# HC and LC contacts on the DUF559 domain surface

The surface this binder covers is mostly helical, with contributions from a strand and several loops. It mixes greasy patches with many acidic side chains and a few basic ones. It belongs to a DUF559 domain-containing protein from Robiginitomaculaceae, and the binder is an antibody Fv with a heavy chain (HC) and a light chain (LC). Structures and outcomes here were computed, not measured: each shift in binding reflects how a structure prediction model scored that variant's interface.

Target sequence: MDRQTKIKLAGKLRRTQSNAEAIFWREVRGRLLAGFKFRRQVPIDKYIADFVCESIKLIVELDGHQHADAEKADMARTDVLKSKGYHVIRFWNHEVYDNLDGVIAEVLRVLEVASNREI

Starting Fv: VH: EVQLVESGGGLVQPGGSLRLSCAASGFNLRYDFMHWVRQAPGKGLEWVASIFAYRGSTYYADSVKGRFTISADTSKNTAYLQMNSLRAEDTAVYYCARKVGRGVGGKSMAYWGQGTLVTVSS VL: DIQMTQSPSSLSASVGDRVTITCRASQSIYIYLAWYQQKPGKAPKLLIYSASTLQSGVPSRFSGSRSGTDFTLTISSLQPEDFATYYCQQYYGRRTTFGEGTKVEIK

This is the structural model for those sequences.
């Protein structure tokens, strides 16, 4: 793959990630999702978490990874965040685009369980 | 314990209307997907419609779009399927089903009702 | 819509046989595939979700696998209670579709 093609691909991937994050943020910002407070781009240890609901220590990560090697890095990241007391759930960017209702339903179920009550 | 109970099936003439109910207990319908799936006599399963009440999202199979309406009354924990302009090919047992579990899409349809028969015949 | 091509439409087998049922999706559905068992006059019962994850209470002789858009349900040693009709279901995205079904009959 030549340099020009790599540059164009990287730009496309970056825009795709930003769009998925914007879609999810629109659903959770301002306590819109069942009254829970989410923050985005939150520093935790050496990582920047995509979205955090601190009151129940929930991290939501959006991921566009396509290779097995990236999967190993995701496991290491998740292990560090879990060691800091966080529960981590992860969605592919395509899930946000193609099944936002499913993503939201999963987050709601996790919020319900973690808050130890029906919401 | 999760229970789903369908009602409202019966005999109806072509062009008629019928409303099915799915009374849910043991979980909050507002925060989960509910589905209608039908099975014509001797035939396979056909997804009909889905609702995610929290966001007000509804989805329909092409075979019923424009004729059927799925809705939910979360205060009664009940989903509905309003069926208009009924045709002979709509004759089937209608099941309601609930998605359960974690992950996008959950475990798909882990809980099913007993079904209610709709017969469309002159 | 995503089409699910399920095969075979029926098969005959004996108790103890290894049974394999396949579904092919018309496009990528990632792992969002479920398998159901249905006996006459009963609602379907979920066996497998996420292509290969066994539903609670389902015997370990049932397994699922994926290769690209090809999905397989395997019963390692058929039991008398396994004679039933089996359906695959894709649940990728906002719409879902079932395969046509596979009737497993006693030989």
């Amino acid at each position: 793959m030549d340099r020009q093609t790599k540059i164009k691909l990287a730009g496309k991937l970056r825009r795709t990630q930003s769009n998925a994050e914007a879609i999810f943020w629109r659903e959770v910002r301002g306590r819109l999702l069942a009254g829970f407070k989410f923050r985005r781009q939150v520093p935790i240890d050496k990582y920047i978490a995509d979205f955090v609901c601190e009151s129940i220590k929930l991290i939501v990560e959006l991921d566009g990874h396509q290779h097995a090697d990236a999967e190993k890095a995701d496991m290491a990241r998740t292990d560090v965040l879990k060691s800091k007391g966080y529960h981590v759930i992860r969605f592919w960017n395509h899930e946000v685009y193609d099944n936002l209702d499913g993503v939201i339903a999963e987050v709601l179920r996790v919020l319900e369980v973690a808050s130890n009550r029906e919401i | 314990e999760v229970q789903l109970v369908e009602s409202g099936g019966g005999l109806v003439q072509p062009g008629g209307s019928l409303r099915l109910s799915c009374a849910a207990s043991g979980f909050n319908l507002r925060y989960d997907f509910m589905h209608w799936v039908r099975q014509a006599p001797g035939k396979g399963l056909e997804w009909v419609a889905s609702i995610f009440a929290y966001r007000g999202s509804t989805y329909y199979a092409d075979s019923v779009k424009g004729r059927f309406t799925i809705s939910a009354d979360t205060s009664k924990n009940t989903a509905y399927l309003q069926m208009n302009s009924l045709r002979a090919e709509d004759t089937a047992v209608y099941y309601c089903a609930r998605k359960v579990g974690r992950g996008v899409g959950g475990k798909s349809m882990a809980y099913w009702g007993q079904g209610t028969l709709v017969t469309v015949s002159s | 819509d995503i089409q699910m091509t399920q095969s075979p439409s029926s098969l005959s087998a004996s108790v103890g046989d290894r049974v394999t049922i396949t579904c092919r999706a018309s496009q990528s559905i990632y792992i969002y595939l479920a398998w159901y068992q249905q006996k006459p006059g009963k609602a379907p019962k979920l066996l497998i979700y996420s292509a290969s994850t066994l539903q609670s209470g389902v015997p370990s002789r049932f397994s699922g696998s994926r290769s690209g858009t090809d999905f397989t349900l395997t019963i390692s040693s058929l039991q008398p209670e396994d004679f039933a009709t089996y359906y695959c279901q894709q649940y990728y995205g906002r719409r879902t579709t079932f395969g046509e079904g596979t009737k497993v009959e006693i030989k």

Residues are numbered straight along each chain, not by an antibody scheme. Each candidate was compared with the template, the best design so far, and replaced it only if it ranked higher.

In the starting template, HC F33 and F52 packed around target D101 and A105, while HC R55 formed salt bridges with target E27 and D101. HC CDR-H3 ran along target F91, E95 and E106, and the LC tyrosines met target H94, E95 and D98.

## CDR-H1, CDR-H2 and CDR-L3 around E118, D101 and D98

The first candidate carried HC N28F, in CDR-H1, and was a poorer predicted binder than the template. N28 had only grazed target E118; F28 packed against it. A likely reason is that a nonpolar ring gains little from a charged carboxylate. The side chain of HC Y54 also lost its hydrogen bond to the backbone of target L32.

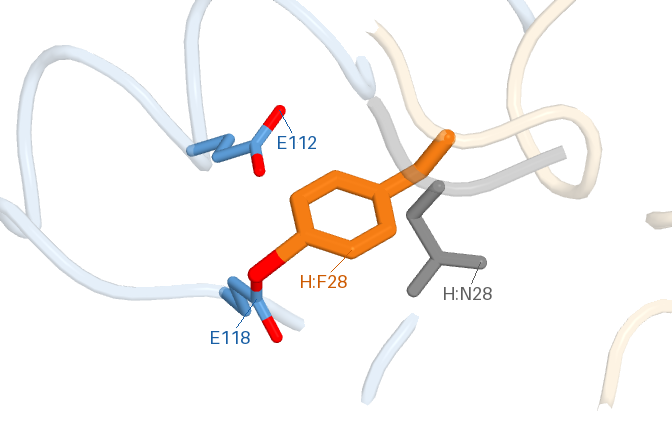
HC N28F near target E112 and E118, with the old side chain in gray, the new one in orange and the target's residues in blue. Throughout, dashed lines are the polar contacts of just the one model drawn; the description keeps to bonds found in a majority of the models.

HC R55L and LC Y92K came next, as a pair, and scored far below the template. R55 had bridged target E27 and D101 and packed on L100 and I104; Y92 had packed on H94 and D98 and hydrogen-bonded to D98. Neither replacement could be placed with confidence. Leucine cannot form a salt bridge, which may explain part of the loss, but this pair alone could not divide the blame.

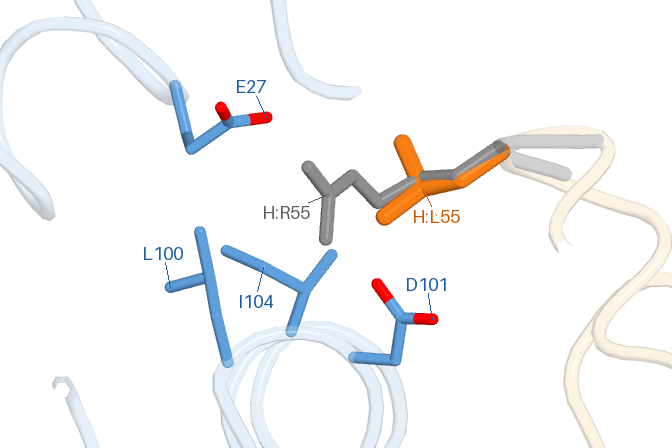
HC R55L with target E27, L100, D101 and I104.

LC Y92K was then tested alone, and it too is expected to reduce affinity, though less severely than the pair. That points to R55L as a further cost. K92 kept only a slight contact with target D98, despite the opposite charges, and the packing on H94 was gone. Lost aromatic contact is a plausible reason.

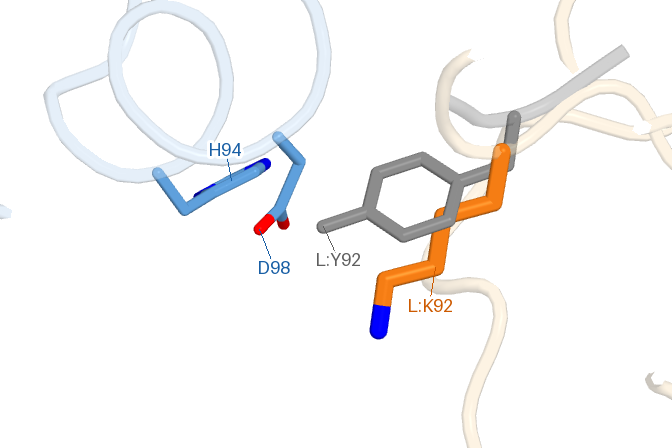
LC Y92K with target H94 and D98.

## CDR-H3 at E95 and E106, CDR-H2 at D101

The next candidate combined two CDR-H3 mutations, HC R102G and G106R, and is expected to enhance affinity; it became the template. R102 had packed on target E106, whereas G102 made a backbone hydrogen bond to the same residue. G106 had lacked a steady target contact, and R106 formed a salt bridge with E95. That new charge pair may have helped, but the two mutations were never separated. HC V104 lost its packing on target G102 and V103.

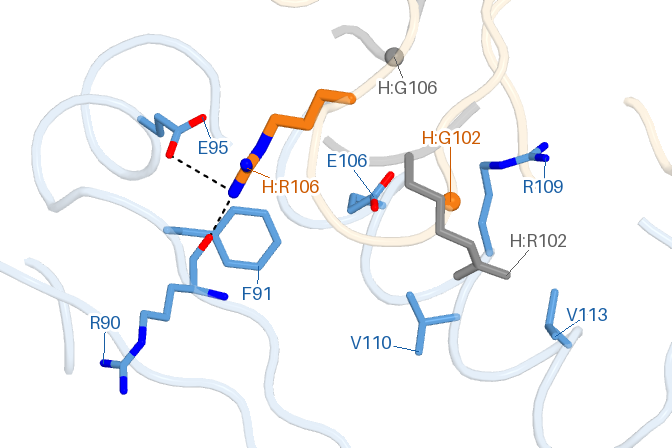
HC R102G and G106R with target R90, F91, E95, E106, R109, V110 and V113.

HC F52R with LC Y30L was a far poorer predicted binder. F52 had packed on target D101, I104 and A105; R52 kept only D101. L30 still packed on H94 but lost Q66. The binder also shifted: HC F33 gave up D101, G102 and A105, while HC N28, R30 and Y31 picked up contacts with E112, I119 and A105. Trading a nonpolar ring for a charged chain beside I104 and A105 may have hurt, although the pair hides each share.

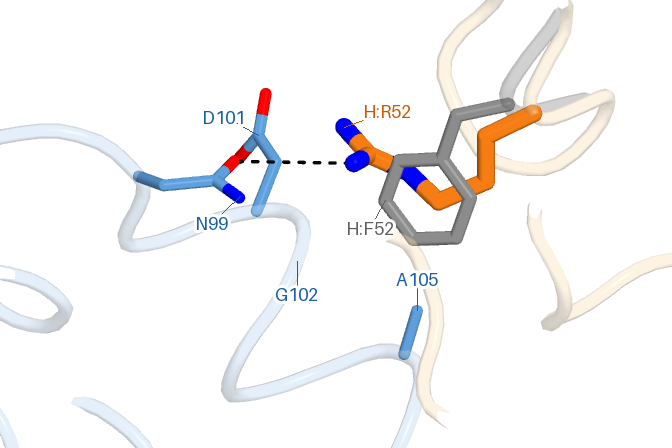
HC F52R with target N99, D101, G102 and A105, the old binder laid onto the new pose.

## CDR-L3 at D98 and N99

LC R94P left predicted affinity about level, and the template stayed. R94 had packed on target D98 and hydrogen-bonded to its backbone through the side chain; P94 packed on N99 instead. HC N28 gained a hydrogen bond to E118. The new contacts may have offset the lost ones.

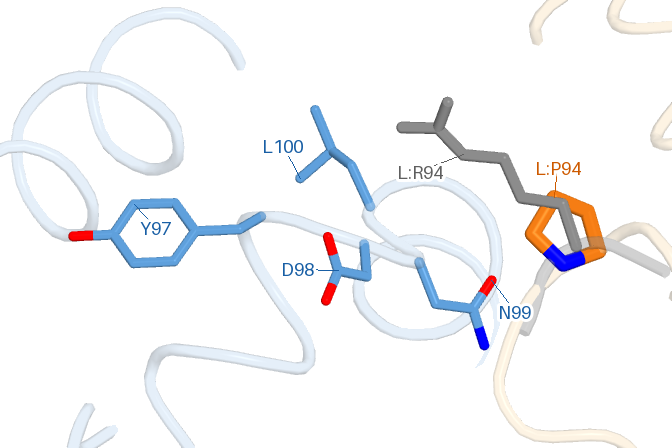
LC R94P with target Y97, D98, N99 and L100.

At the neighboring tyrosine, LC Y92S scored below the template. Serine barely reached target D98, and the packing on H94 and the hydrogen bond to D98 both disappeared. As with lysine here, the likely cost was the lost aromatic contact; serine is also much smaller.

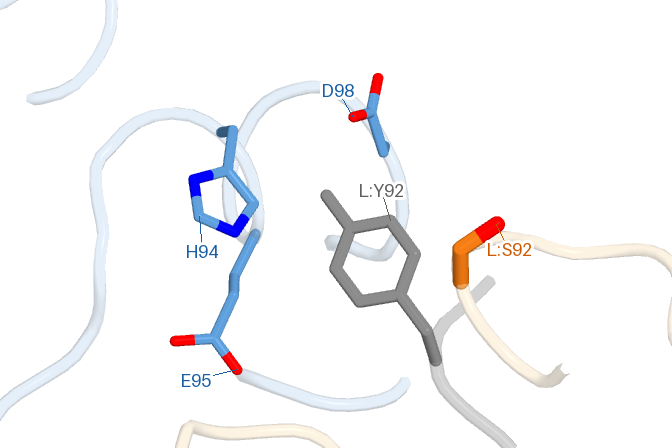
LC Y92S with target H94, E95 and D98.

## CDR-H3 and the light chain around E106 and W92

HC G102E made little difference to the predicted binding, so G102 stayed. The glycine's backbone hydrogen bond to target E106 was lost, and E102 made only faint contact with E106 and R109. Glutamate shares E106's charge but opposes R109's, so its effect could plausibly cancel. Elsewhere, HC V104 packed on G102 and V103, and HC K107 formed a salt bridge with E106, while LC Y92 lost H94.

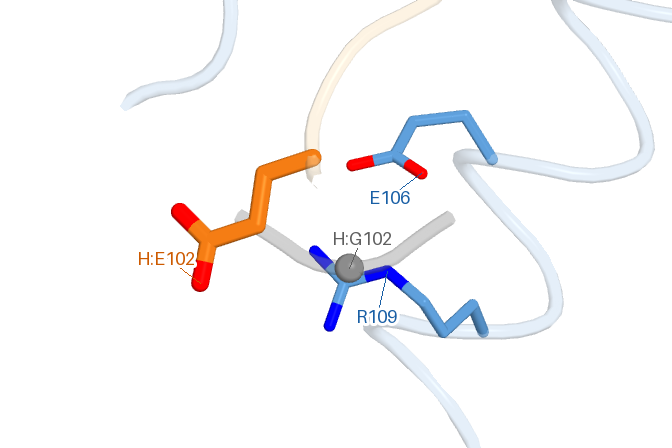
HC G102E with target E106 and R109.

HC G101N and LC Y32F together scored about even with the template and were not carried forward. N101 packed on target R109, which G101 had only grazed. F32 lost tyrosine's hydrogen bond to E95 but kept packing there and added W92, a natural partner for an aromatic ring. The backbone hydrogen bond from HC G102 to E106 also vanished. Gains and losses may have balanced, with neither mutation's effect isolated.

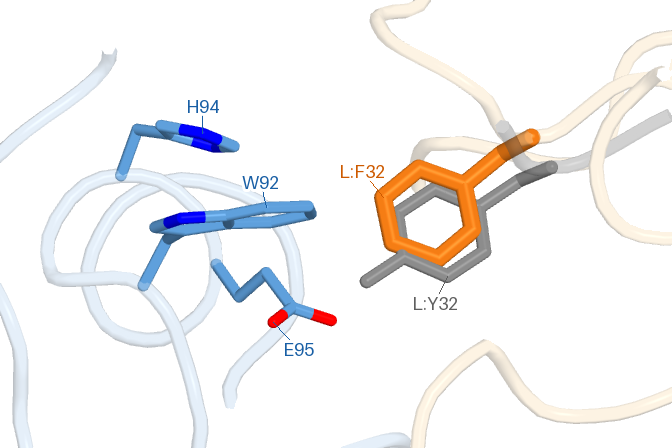
LC Y32F with target W92, H94 and E95.

HC F33W plus LC G93Y is expected to reduce affinity greatly. F33 had packed on target D101, G102 and A105, and G93 had lightly touched D98 and N99. The model placed neither new side chain reliably. Both replacements are bulkier, so crowding is possible, but the contacts cannot show which one mattered.

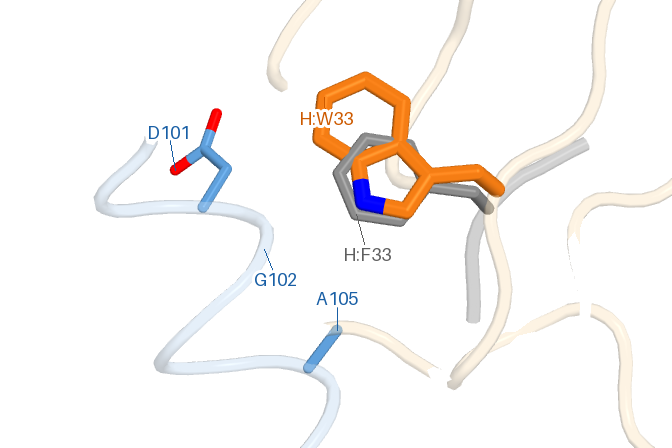
HC F33W with target D101, G102 and A105.

## CDR-H3 at F91 and G102

HC G105P and S108G formed a better predicted binder and were carried into the template. G105 had made no steady contact; P105 packed on target F91 and G102. Position 108 had no steady contact before or after. HC R106, LC I31 and LC Y32 all gained packing on W92, while LC Y92 lost H94. Proline's nonpolar ring suits F91, a plausible source of the gain, though S108G cannot be ruled out as a contributor.

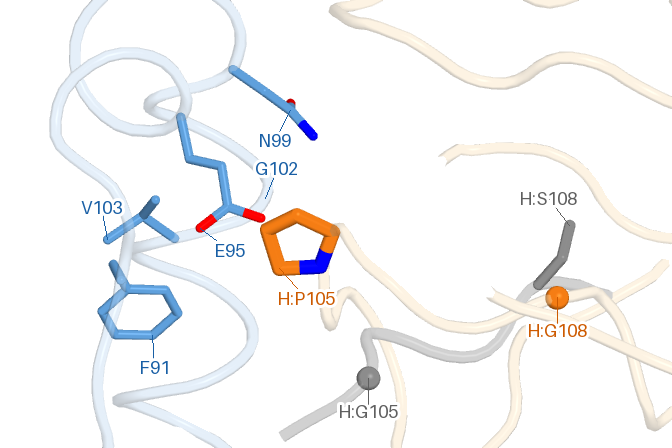
HC G105P and S108G with target F91, E95, N99, G102 and V103, the old binder laid onto the new pose.

## CDR-H1 and CDR-H2 on the D101 to A105 helix

HC F33W with HC F52Y scored far below the template. F33 had packed on target D101, G102 and A105, and F52 on D101, I104, A105 and L108. No reliable placement emerged for either replacement, so the contacts do not explain the loss or assign it to one mutation.

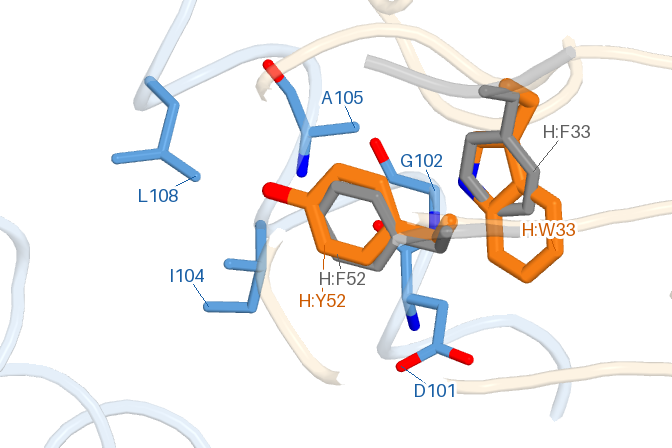
HC F33W and F52Y with target D101, G102, I104, A105 and L108, the variant laid onto the earlier design's pose.

HC Y54F and R55D, side by side in CDR-H2, made a much poorer predicted binder. Y54 had packed on target L33 and L108 and hydrogen-bonded to the backbone of L32 and A34; R55 had bridged E27 and D101. Neither new side chain was placed with confidence. Aspartate would put negative charge near two acids, a likely source of trouble.

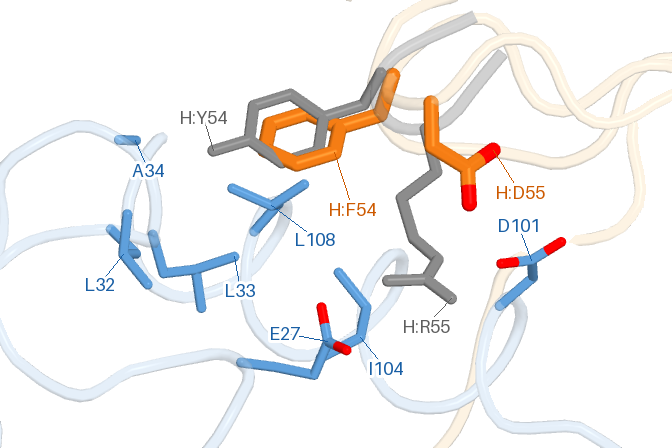
HC Y54F and R55D with target E27, L32, L33, A34, D101, I104 and L108, the variant laid onto the earlier design's pose.

## CDR-H1 and CDR-H2 at L108 and I119

HC Y31I, tested alone, is expected to enhance affinity, and it joined the template. Y31 had packed on target L108; I31 packed on L108, E112 and I119, and its neighbor HC R30 gained packing on I119. Isoleucine's nonpolar side chain is a good match for L108 and I119, which probably helped.

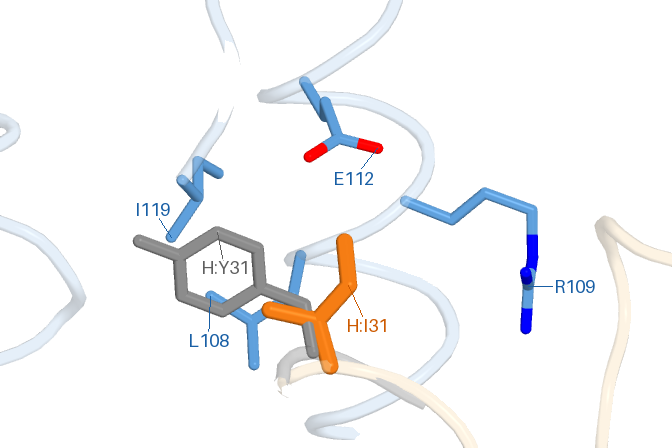
HC Y31I with target L108, R109, E112 and I119.

HC N28H and Y54I, taken together, are expected to reduce affinity. H28 exchanged a hydrogen bond to target E112 for one to E118, plus packing there. I54 kept L108 but lost L33 and the hydrogen bond to the backbone of A34. HC R30, P105 and R106 also dropped contacts with I119, V103 and W92 respectively. The smaller contact at position 54 may have contributed, but the mutations were not separated.

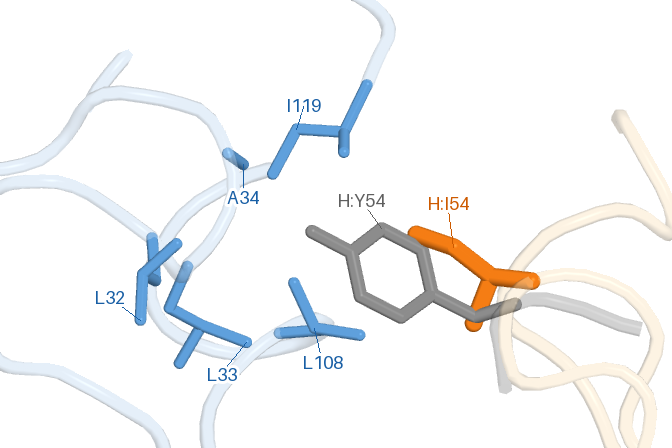
HC Y54I with target L32, L33, A34, L108 and I119.

HC I31F with HC F52P scored far below the template. F31 held L108, E112 and I119 and added R109, while P52 kept D101 but lost I104 and A105. HC R30 gained a salt bridge with E112 and R55 packed on D101, yet F33 lost A105 and Y54 lost both L33 and its A34 hydrogen bond. The smaller side chain at position 52 is the likelier problem, though this remains an inference from a pair.

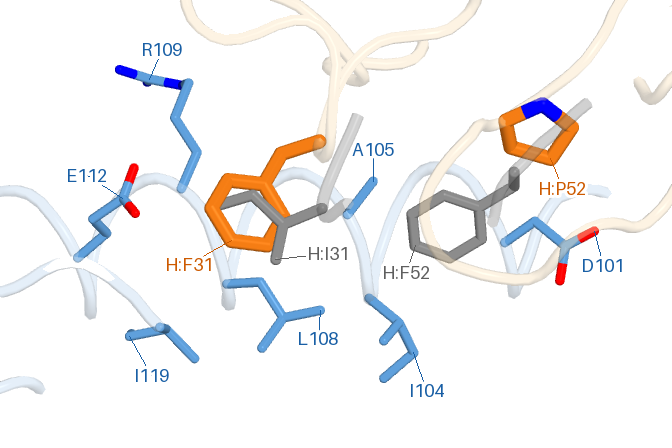
HC I31F and F52P with target D101, I104, A105, L108, R109, E112 and I119.

HC Y54F and LC Y30L brought no real change in predicted affinity, and the template stood. F54 kept its packing on target L33 and L108 without the hydrogen bond to the backbone of A34. L30 kept H94 and lost Q66. Retained nonpolar packing may have been enough at both positions.

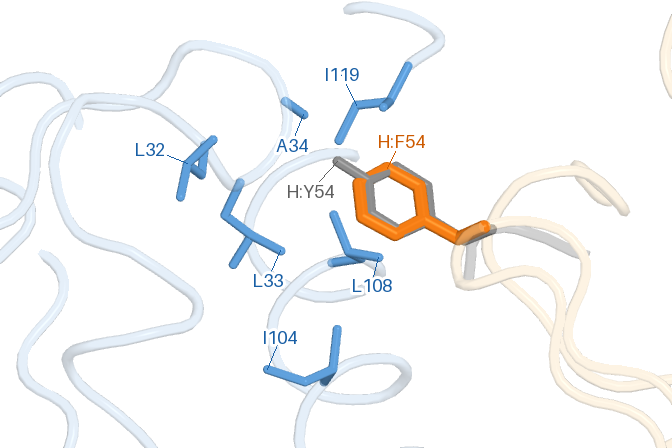
HC Y54F with target L32, L33, A34, I104, L108 and I119.

## The best design

The best design overall was therefore the template carrying HC Y31I, R102G, G105P, G106R and S108G. It is a far better predicted binder than the starting Fv, with a confidently modelled interface.

Best Fv: VH: EVQLVESGGGLVQPGGSLRLSCAASGFNLRIDFMHWVRQAPGKGLEWVASIFAYRGSTYYADSVKGRFTISADTSKNTAYLQMNSLRAEDTAVYYCARKVGGGVPRKGMAYWGQGTLVTVSS VL: DIQMTQSPSSLSASVGDRVTITCRASQSIYIYLAWYQQKPGKAPKLLIYSASTLQSGVPSRFSGSRSGTDFTLTISSLQPEDFATYYCQQYYGRRTTFGEGTKVEIK

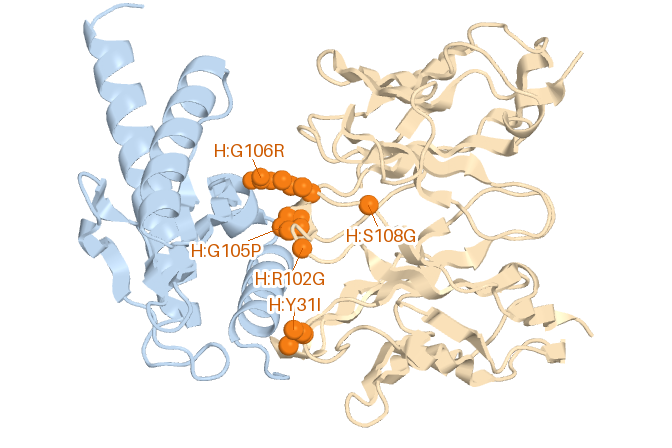
The whole complex, with the target in pale blue, the binder in pale orange and the side chains that differ from the start as orange spheres.

## What this target wants from a binder

The predictions favor a nonpolar, aromatic core over the target's D101 to A105 helix. HC F33 and F52 fill it, and every candidate that changed either fell far behind. Those changes always came in pairs, so keeping both phenylalanines is prudent, not proven. HC R55 should stay basic to meet E27 and D101: leucine appeared costly beyond its partner mutation, and aspartate failed in a pair.

Around L108 and I119, the predictions favor isoleucine at HC 31. HC 54 seems to need an aromatic ring more than its hydroxyl, since phenylalanine was tolerated in one pair and isoleucine accompanied a loss in another. HC N28 is best left polar and small; phenylalanine was worse there, and histidine was tested only alongside Y54I.

In CDR-H3, arginine at HC 106 can pair with E95, and proline at HC 105 can pack on F91, though each arrived with a second mutation. HC 102 appears tolerant, as glycine and glutamate scored alike.

On the light chain, Y92 should remain aromatic beside D98, because lysine and serine each cost predicted affinity on their own. R94 looks replaceable, and Y30 and Y32 accepted nonpolar substitutes within neutral pairs. The main things to avoid are acidic side chains facing E27 and D101, polar or shrunken replacements in the phenylalanine core, and loss of the ring at LC 92.